The starting design was a 90-residue minibinder modelled against a type II toxin-antitoxin system RelE/ParE family toxin from Rhodobacterales. It lay with its first and third helices against a target loop, while the loop after its third helix reached toward nearby arginines. All structures and outcomes here came from computational prediction, not measurement, and real binding may differ.

Target sequence: MKLHLKPRARADLLAIRAWGEDTWGPQRSREFLEGLIEAIERLLEFPHLGRARPAFFPGLRSIRYRGYVIFYIPEADRIEVIAVLHERRNQAALDFASRVEES

Starting design: MRRRRGSSIADQHISEFAEIIYENDDDYFARALRLLLSALEGLSESEKREFLKKLKKFVYYINNADDDDDEKRRRRANRGEKYLKKKLKQ

Predicted complex (target, then binder):
């Protein structure tokens, strides 16, 4: 089982890191991102740990980490991370289908 | 028969357990849990031990989620673990 970050999910993580560096400084931001990545890595062991979110996209699931929601799809050989969004963001407005179609 | 890559029979049953703790109907949860037990009773003793080890870790993650407002899911995970552990260790 491998972890695959869709391009916009990777961009989400980079934006979170940059915001944290500006807000808390690089050390605190790195620690936060490491914890976020550890939460994502649990999905490799338990692909169905997250909530089912079929209303957003078939097969989509989510877990939470400290104010963020990690959206993913478990596949046979990998976990596809689709988005990492702050919980206050309007998640229903996001185009999950477009993100899933990316390489 | 095609083998699933990186997946054990214990992993398959953990995924089944994960799905049933999301059910909104308590009667359906109880029925689904009993069906899962029936499947687990057919496993070897080593497979049962592997399942119970994974189940304990899965329930730990459910209980220690950073932002988990779903008390029903936690309650079902704990009750389901207790039930399956008791039945499989008889």
């Amino acid at each position: 089982m491998k972890l695959h970050l869709k391009p916009r999910a990777r961009a989400d993580l980079l934006a979170i890191r940059a915001w944290g560096e500006d807000t808390w400084g690089p050390q605190r931001s790195r620690e936060f991102l490491e914890g976020l990545i550890e939460a994502i890595e649990r999905l490799l062991e338990f692909p169905h740990l997250g909530r089912a979110r079929p209303a957003f996209f078939p097969g989509l699931r989510s877990i939470r980490y400290r104010g963020y929601v990690i959206f993913y799809i478990p596949e046979a050989d990998r976990i596809e991370v689709i988005a990492v969004l702050h919980e206050r963001r309007n998640q229903a407005a996001l185009d999950f289908a477009s993100r899933v179609e990316e390489s | 028969m095609r083998r699933r890559r990186g997946s054990s029979i214990a992993d398959q049953h953990i995924s089944e357990f994960a799905e049933i703790i999301y059910e909104n109907d308590d009667d359906y949860f109880a029925r689904a849990l009993r069906l899962l037990l029936s499947a687990l009773e057919g496993l070897s003793e080593s497979e049962k031990r592997e399942f119970l080890k994974k189940l304990k870790k899965f329930v730990y993650y459910i209980n220690n989620a950073d932002d988990d407002d779903d008390e029903k899911r936690r309650r079902r995970a704990n009750r389901g673990e207790k039930y399956l552990k008791k039945k499989l260790k008889q």

On the binder's first helix, I14 rested against target F46, S15 and A18 met target H48, E19 formed a salt bridge with target R61, and Y22 hydrogen-bonded to the target backbone from L49 to R51. On the third helix, K57, F58, Y61 and I62 gathered around target F46 and L49, with K57 also pairing with target E45. Binder loop residues D67 and D70 paired with target R64 and R51, respectively. Edits always refer to the binder, and each design was made from and compared with the reference, the best design up to that point.

The first design combined R5A, Y61F and D70N and gave a predicted loss. Position 5, in a loop, had no lasting target contact before or after. F61 still lay against target R42 and F46 but no longer L49, and the neutral N70 gave up the salt bridge to target R51. Either interface change could have contributed.

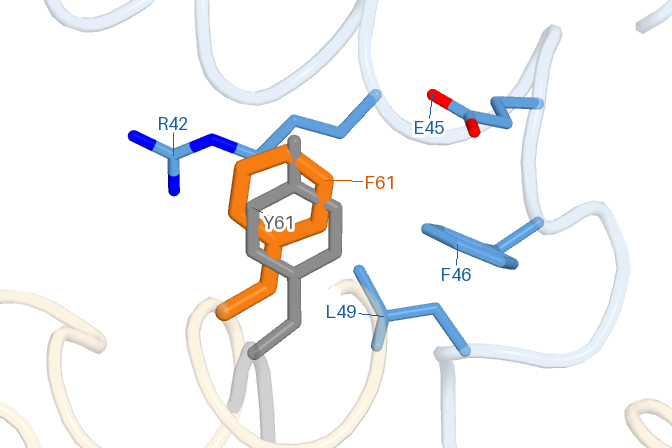
Y61F beside target R42, E45, F46 and L49, with the old side chain gray, the new one orange and target residues blue, as in all close-ups. These views use one predicted model apiece and draw its polar contacts as dashes; the text goes by what most predictions agree on, which may be fewer bonds.

E19L, made alone, also brought a predicted loss. Leucine leaned on target H48 but could not keep the salt bridge to target R61, and binder Y22 lost its contact with target G50. Nonpolar contact appeared to be a poor substitute for an acid at this point on the first helix.

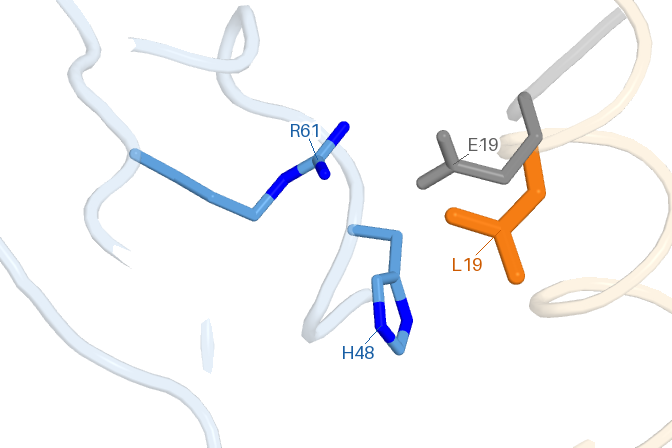
E19L with target H48 and R61.

A predicted loss followed from E19I, K57M and D67N together. I19 touched target H48 instead of pairing with R61, M57 kept target F46 but let go of E45, and N67 only grazed target R64. Each edit removed a salt bridge, so their shares of the loss could not be separated.

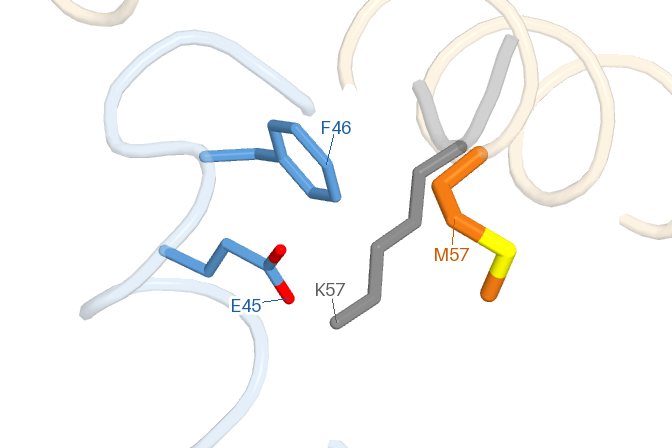
K57M with target E45 and F46.

The next design carried I14Q and E19R, and the prediction was a loss. Q14 remained against target F46, though with a more polar side chain. R19 contacted target H48, but it replaced the acidic partner of target R61 with a like charge, which was probably unfavorable.

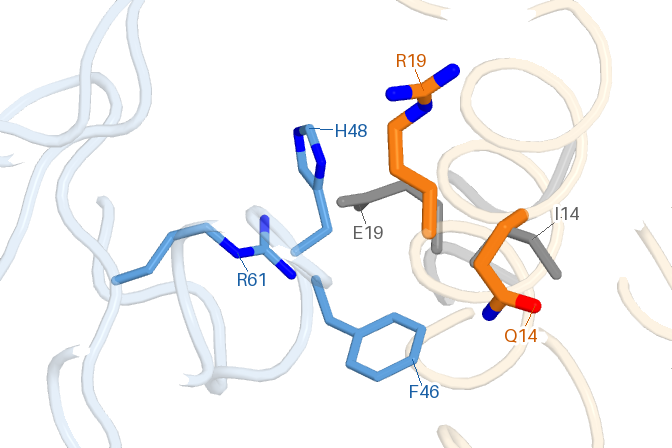
E19R and I14Q with target F46, H48 and R61.

Combining I14K, E19D and K57Q produced a large predicted loss. The binder could no longer be placed with confidence, so its new contacts were unknown. The edits put a charge where isoleucine had covered target F46, shortened the acid facing target R61 and removed the charge paired with target E45. None could be blamed individually.

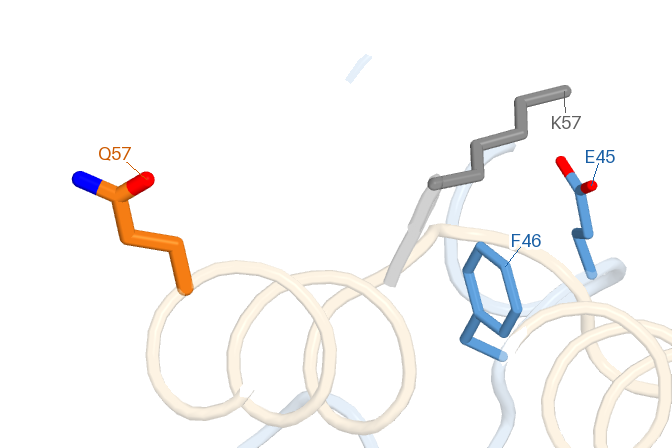
K57Q with target E45 and F46, the variant laid onto the earlier design's pose.

With K57L and F58E, the predicted loss was again large, and no reliable binding position emerged. In the reference, F58 lay against the nonpolar side chains of target F46 and L49. A carboxylate there would probably be costly to shield from water, and leucine at 57 could not pair with target E45.

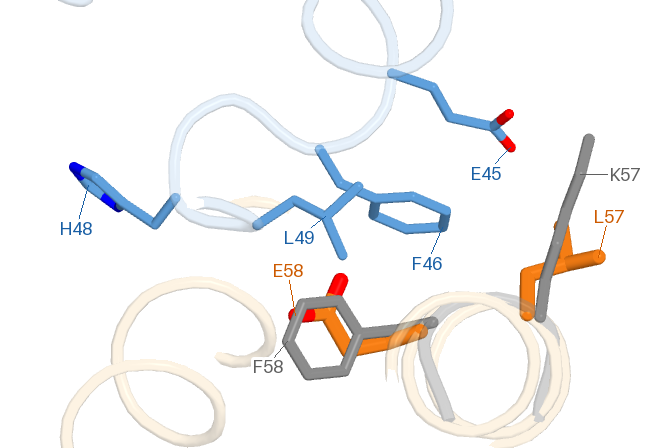
F58E and K57L with target E45, F46, H48 and L49, the variant laid onto the earlier design's pose.

F58R with D70Q likewise gave a large predicted loss and left the binder's placement uncertain. Together with the previous design, this suggested that the patch formed by target F46 and L49 accepted neither sign of charge at position 58. However, D70Q also removed the acid that had paired with target R51.

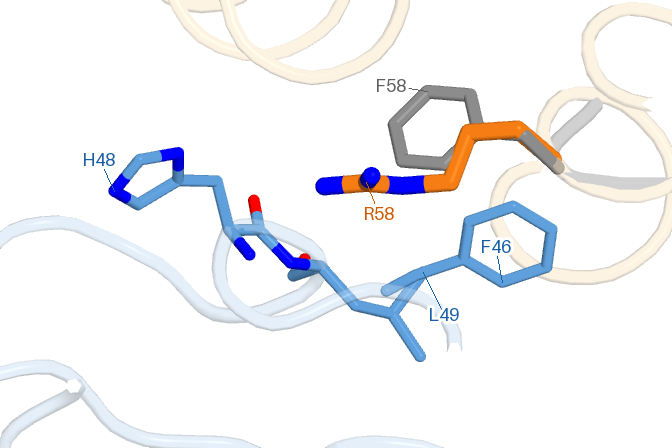
F58R with target F46, H48 and L49, the variant laid onto the earlier design's pose.

For Y22Q, F58V and R73N, the result was a predicted loss. Q22 hydrogen-bonded to the backbone of target G50 and A52, but lacked the ring that had rested on G50 and R51. The smaller V58 reached target F46 but not L49, and N73, in the fourth helix, lost a faint contact with the target loop. A new salt bridge from binder D69 to target R64 evidently did not compensate.

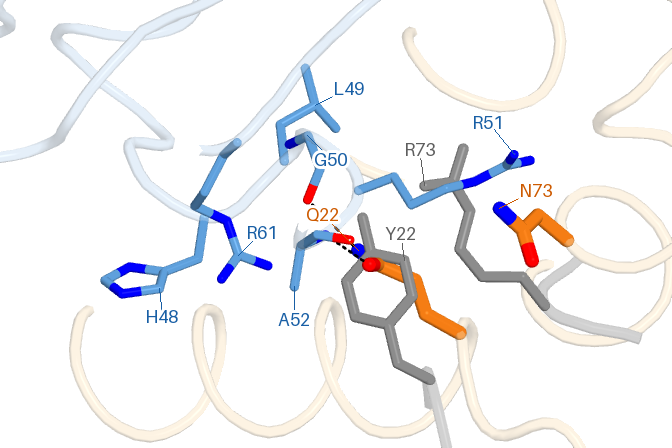
Y22Q and R73N with target H48, L49, G50, R51, A52 and R61.

K54L and K57R, both in the third helix, left the prediction essentially unchanged. L54 settled against target F46, which the lysine had only brushed, and R57 kept both the F46 contact and the salt bridge to target E45. Further polar contacts appeared, including a hydrogen bond from binder Y61 to target E45, without a net benefit. Arginine seemed acceptable at 57, but the starting design remained the reference.

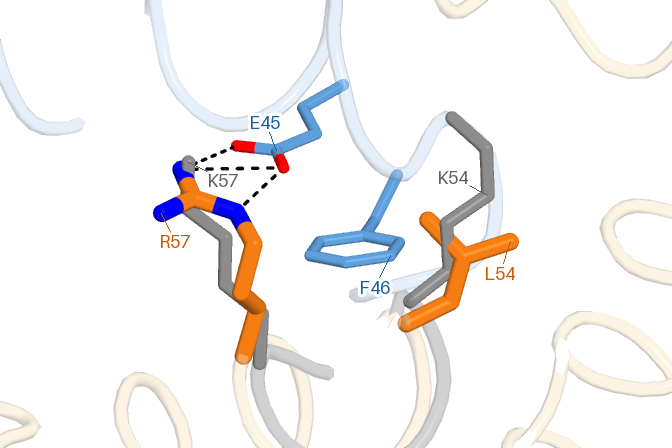
K57R and K54L with target E45 and F46.

E19D on its own yielded a predicted gain and became the reference. Aspartate kept the salt bridge to target R61 and also lay against target H48 and hydrogen-bonded to it, although binder Y61 lost contact with target L49. The shorter side chain apparently placed its carboxylate where it could serve both partners. The earlier large loss that included E19D therefore probably arose from I14K, K57Q or the combination.

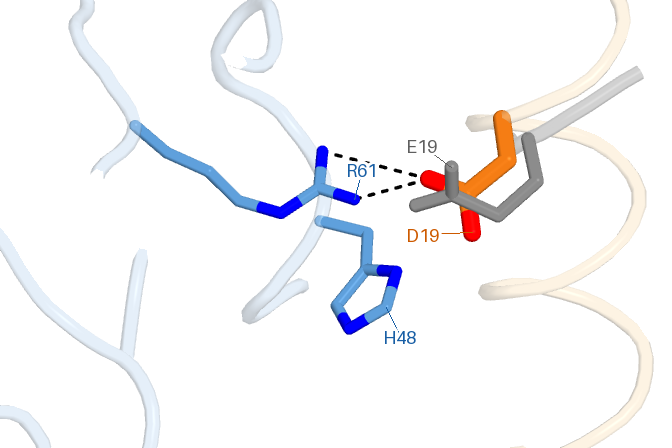
E19D with target H48 and R61.

A design with A18S, Y22R and D66H showed a large predicted loss, with no dependable model of the complex. A18 had sat against target H48, Y22 had bound the backbone of target L49 and R51, and D66 had only skimmed target R64 to R66. Replacing the tyrosine ring with a positive charge near target R51 was a plausible cause, but it was not tested alone.

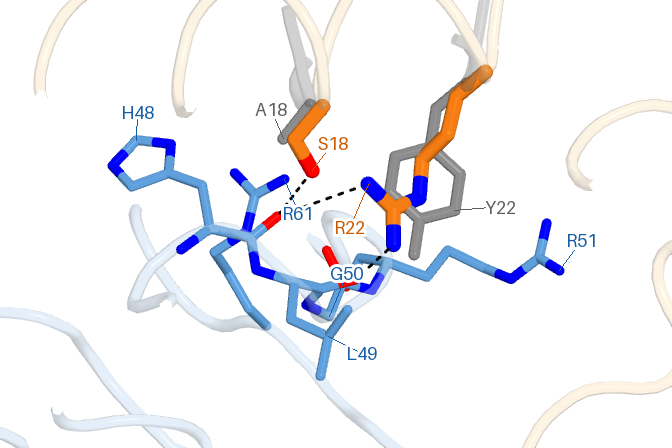
Y22R and A18S with target H48, L49, G50, R51 and R61.

S15N and N64E together gave a predicted gain, and both were carried forward. N15 lay against target H48 much as serine had. Position 64 in the binder's third helix had made no lasting contact, whereas glutamate there formed a salt bridge with target R42. That pair was the more visible explanation, though a contribution from N15 could not be excluded.

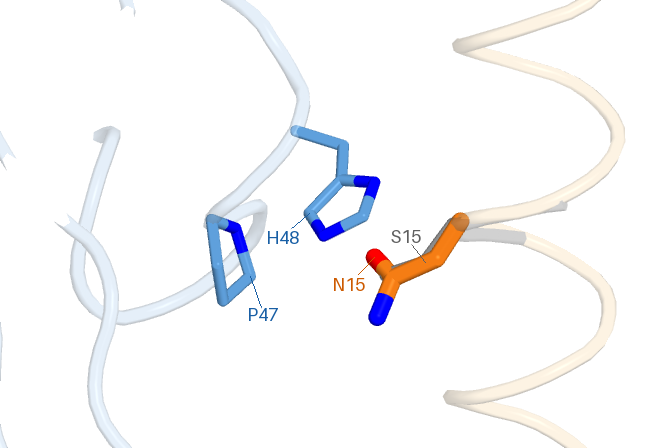
S15N with target P47 and H48.

A further predicted gain came with Y28E, F58L and D69E, which all entered the reference. Position 28, in the second helix, stayed clear of the target. L58 kept target F46, while both it and binder I62 lost contact with target L49. The longer E69 turned a glancing contact with target R64 into a salt bridge. That pairing may have driven the gain, and leucine appeared at least tolerable at 58.

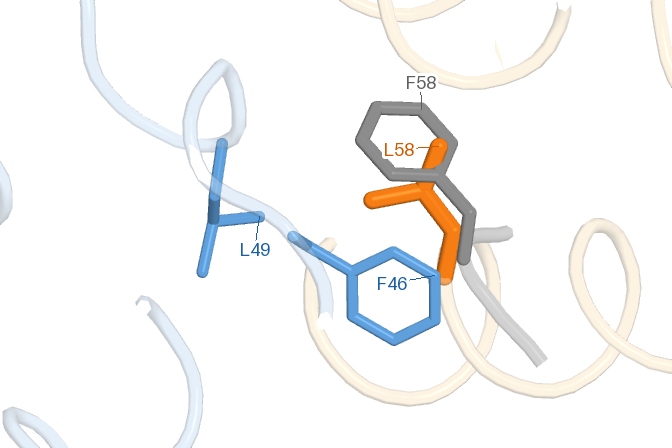
F58L with target F46 and L49.

I14V, A18G and K53R led to a large predicted loss, and the binder could not be positioned reliably. K53 had no steady contact with the target, but the other edits trimmed side chains that had touched target F46 and H48. Glycine also tends to destabilize helices, so the first helix may have lost both fit and rigidity.

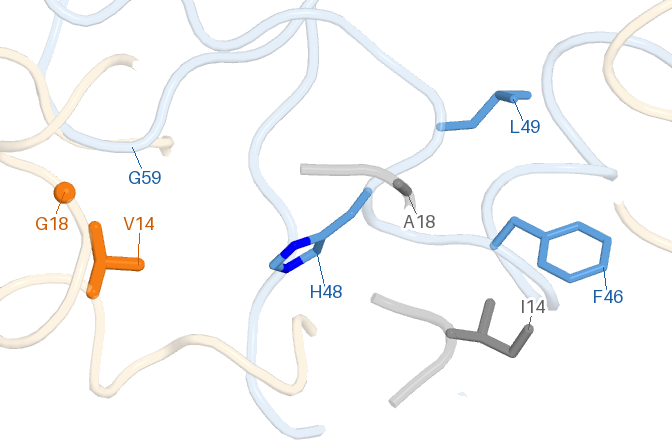
A18G and I14V with target F46, H48, L49 and G59, the variant laid onto the earlier design's pose.

The outcome for N15F, E64K and E69D was a large predicted loss. F15 spread over target P47 as well as H48, but K64 lost the salt bridge to target R42 and the shorter D69 lost the one to target R64. This supported a role for the two glutamates, although the bulky F15 may have carried a cost of its own.

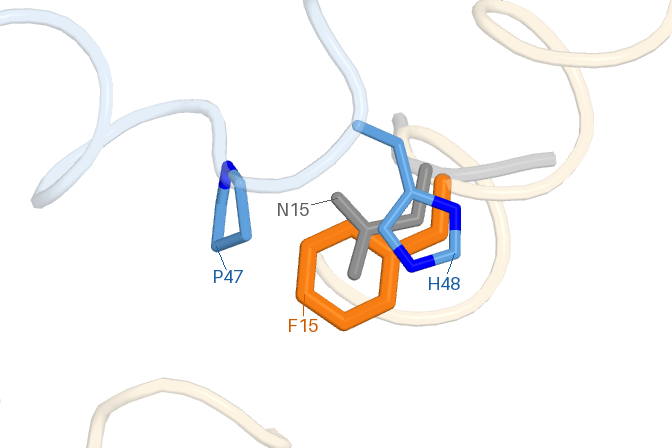
N15F with target P47 and H48.

The single edit Y61E resulted in a predicted loss. Binder E61 still touched target R42 and F46 and formed a salt bridge with R42, but binder E64 lost its own bridge to that arginine. The edit thus seemed merely to move a charge pair, while giving up an aromatic ring beside target F46.

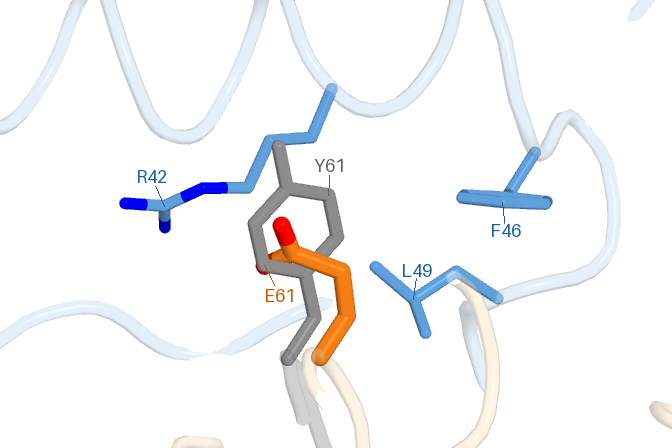
Y61E with target R42, F46 and L49.

K57A, also made alone, gave a predicted loss. Alanine still touched target F46 but could not reach E45. With no accompanying edit, this was the clearest evidence that the lysine mattered, probably through its salt bridge, and it agreed with the apparent tolerance of arginine there.

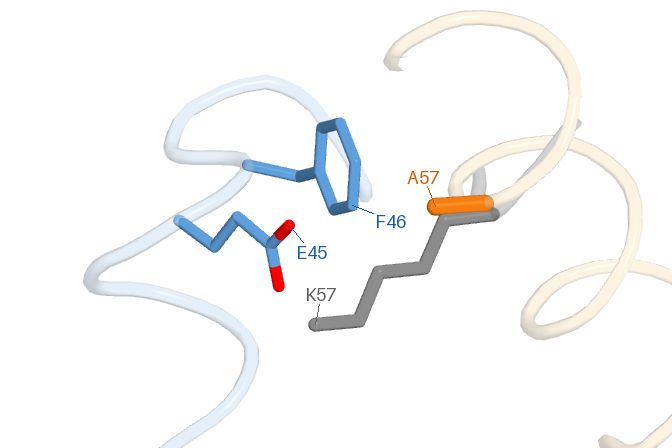
K57A with target E45 and F46.

A large predicted loss accompanied Y22H, Y61K and E64Y. H22 remained against target G50 and R51 and bonded to the L49 backbone, but lost the hydrogen bond to R51. K61 still touched target R42 and F46, while Y64 made no lasting contact. Target R42 thus lost its acidic partner and gained a positive neighbor, which may have compounded the weaker anchoring at position 22.

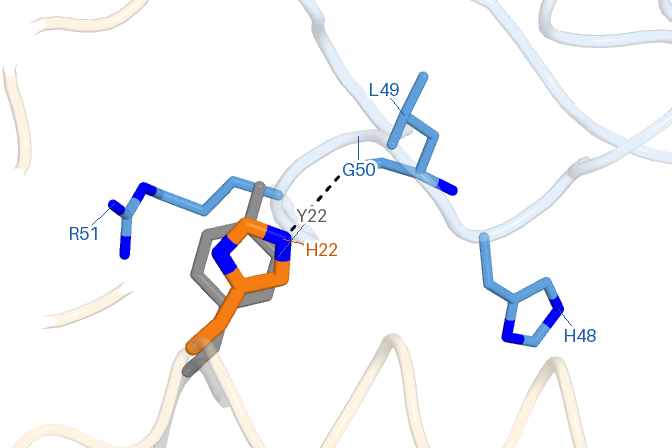
Y22H with target H48, L49, G50 and R51.

R4N, A18Y and L58I produced a large predicted loss, with no trustworthy placement of the binder. R4, in a loop, had only just reached target A76. Tyrosine may have been too bulky for the space alanine occupied against target H48, and the β-branched isoleucine may have fitted target F46 less well than leucine.

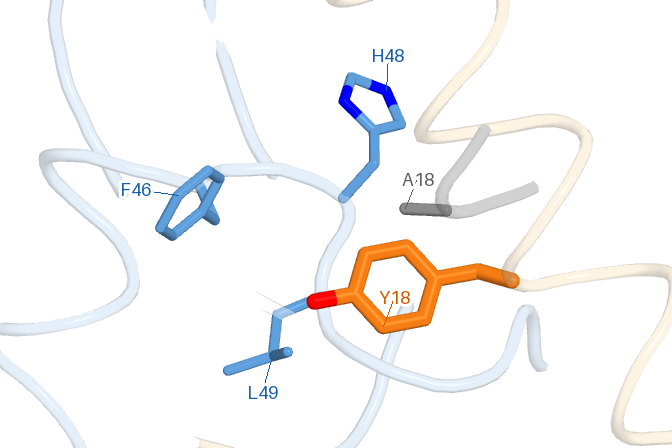
A18Y with target F46, H48 and L49.

The best design overall carried S15N, E19D, Y28E, F58L, N64E and D69E. It showed a large predicted gain over the starting design, and its interface was modelled with confidence.

Final design: MRRRRGSSIADQHINEFADIIYENDDDEFARALRLLLSALEGLSESEKREFLKKLKKLVYYINEADDDEDEKRRRRANRGEKYLKKKLKQ

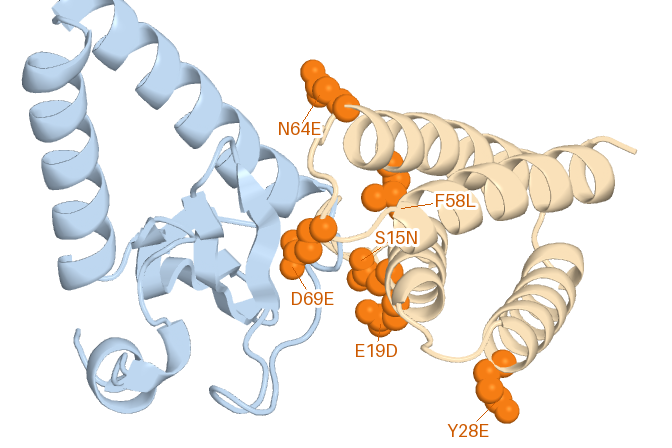
The whole final complex, with the target pale blue, the binder pale orange and the side chains that differ from the start shown as orange spheres.

Overall, the predictions favored a binder that covered the target loop from F46 to R51 and paired with the charges around it. Target F46 was best served by nonpolar or aromatic side chains, namely binder I14, leucine or phenylalanine at 58, and Y61. Target H48 was met by a small A18, a compact polar residue at 15 and an aspartate at 19 that also reached target R61. Binder Y22 supplied both a ring and hydrogen bonds to the loop's backbone. Around this center, the favored pattern was a long basic side chain at 57 for target E45, glutamate at 64 for target R42, and acids at 67 and 69 for target R64 and at 70 for target R51.

The predictions argued against removing the acid at 19, the positive charge at 57 or the tyrosine at 61. On weaker evidence, drawn from combined edits, they also disfavored charges at 14 or 58, replacement of A18 or Y22, and loss of the other acids facing the target's arginines. Extra contacts did not by themselves ensure a predicted gain, and each design that improved kept the existing salt bridges while adding a polar contact.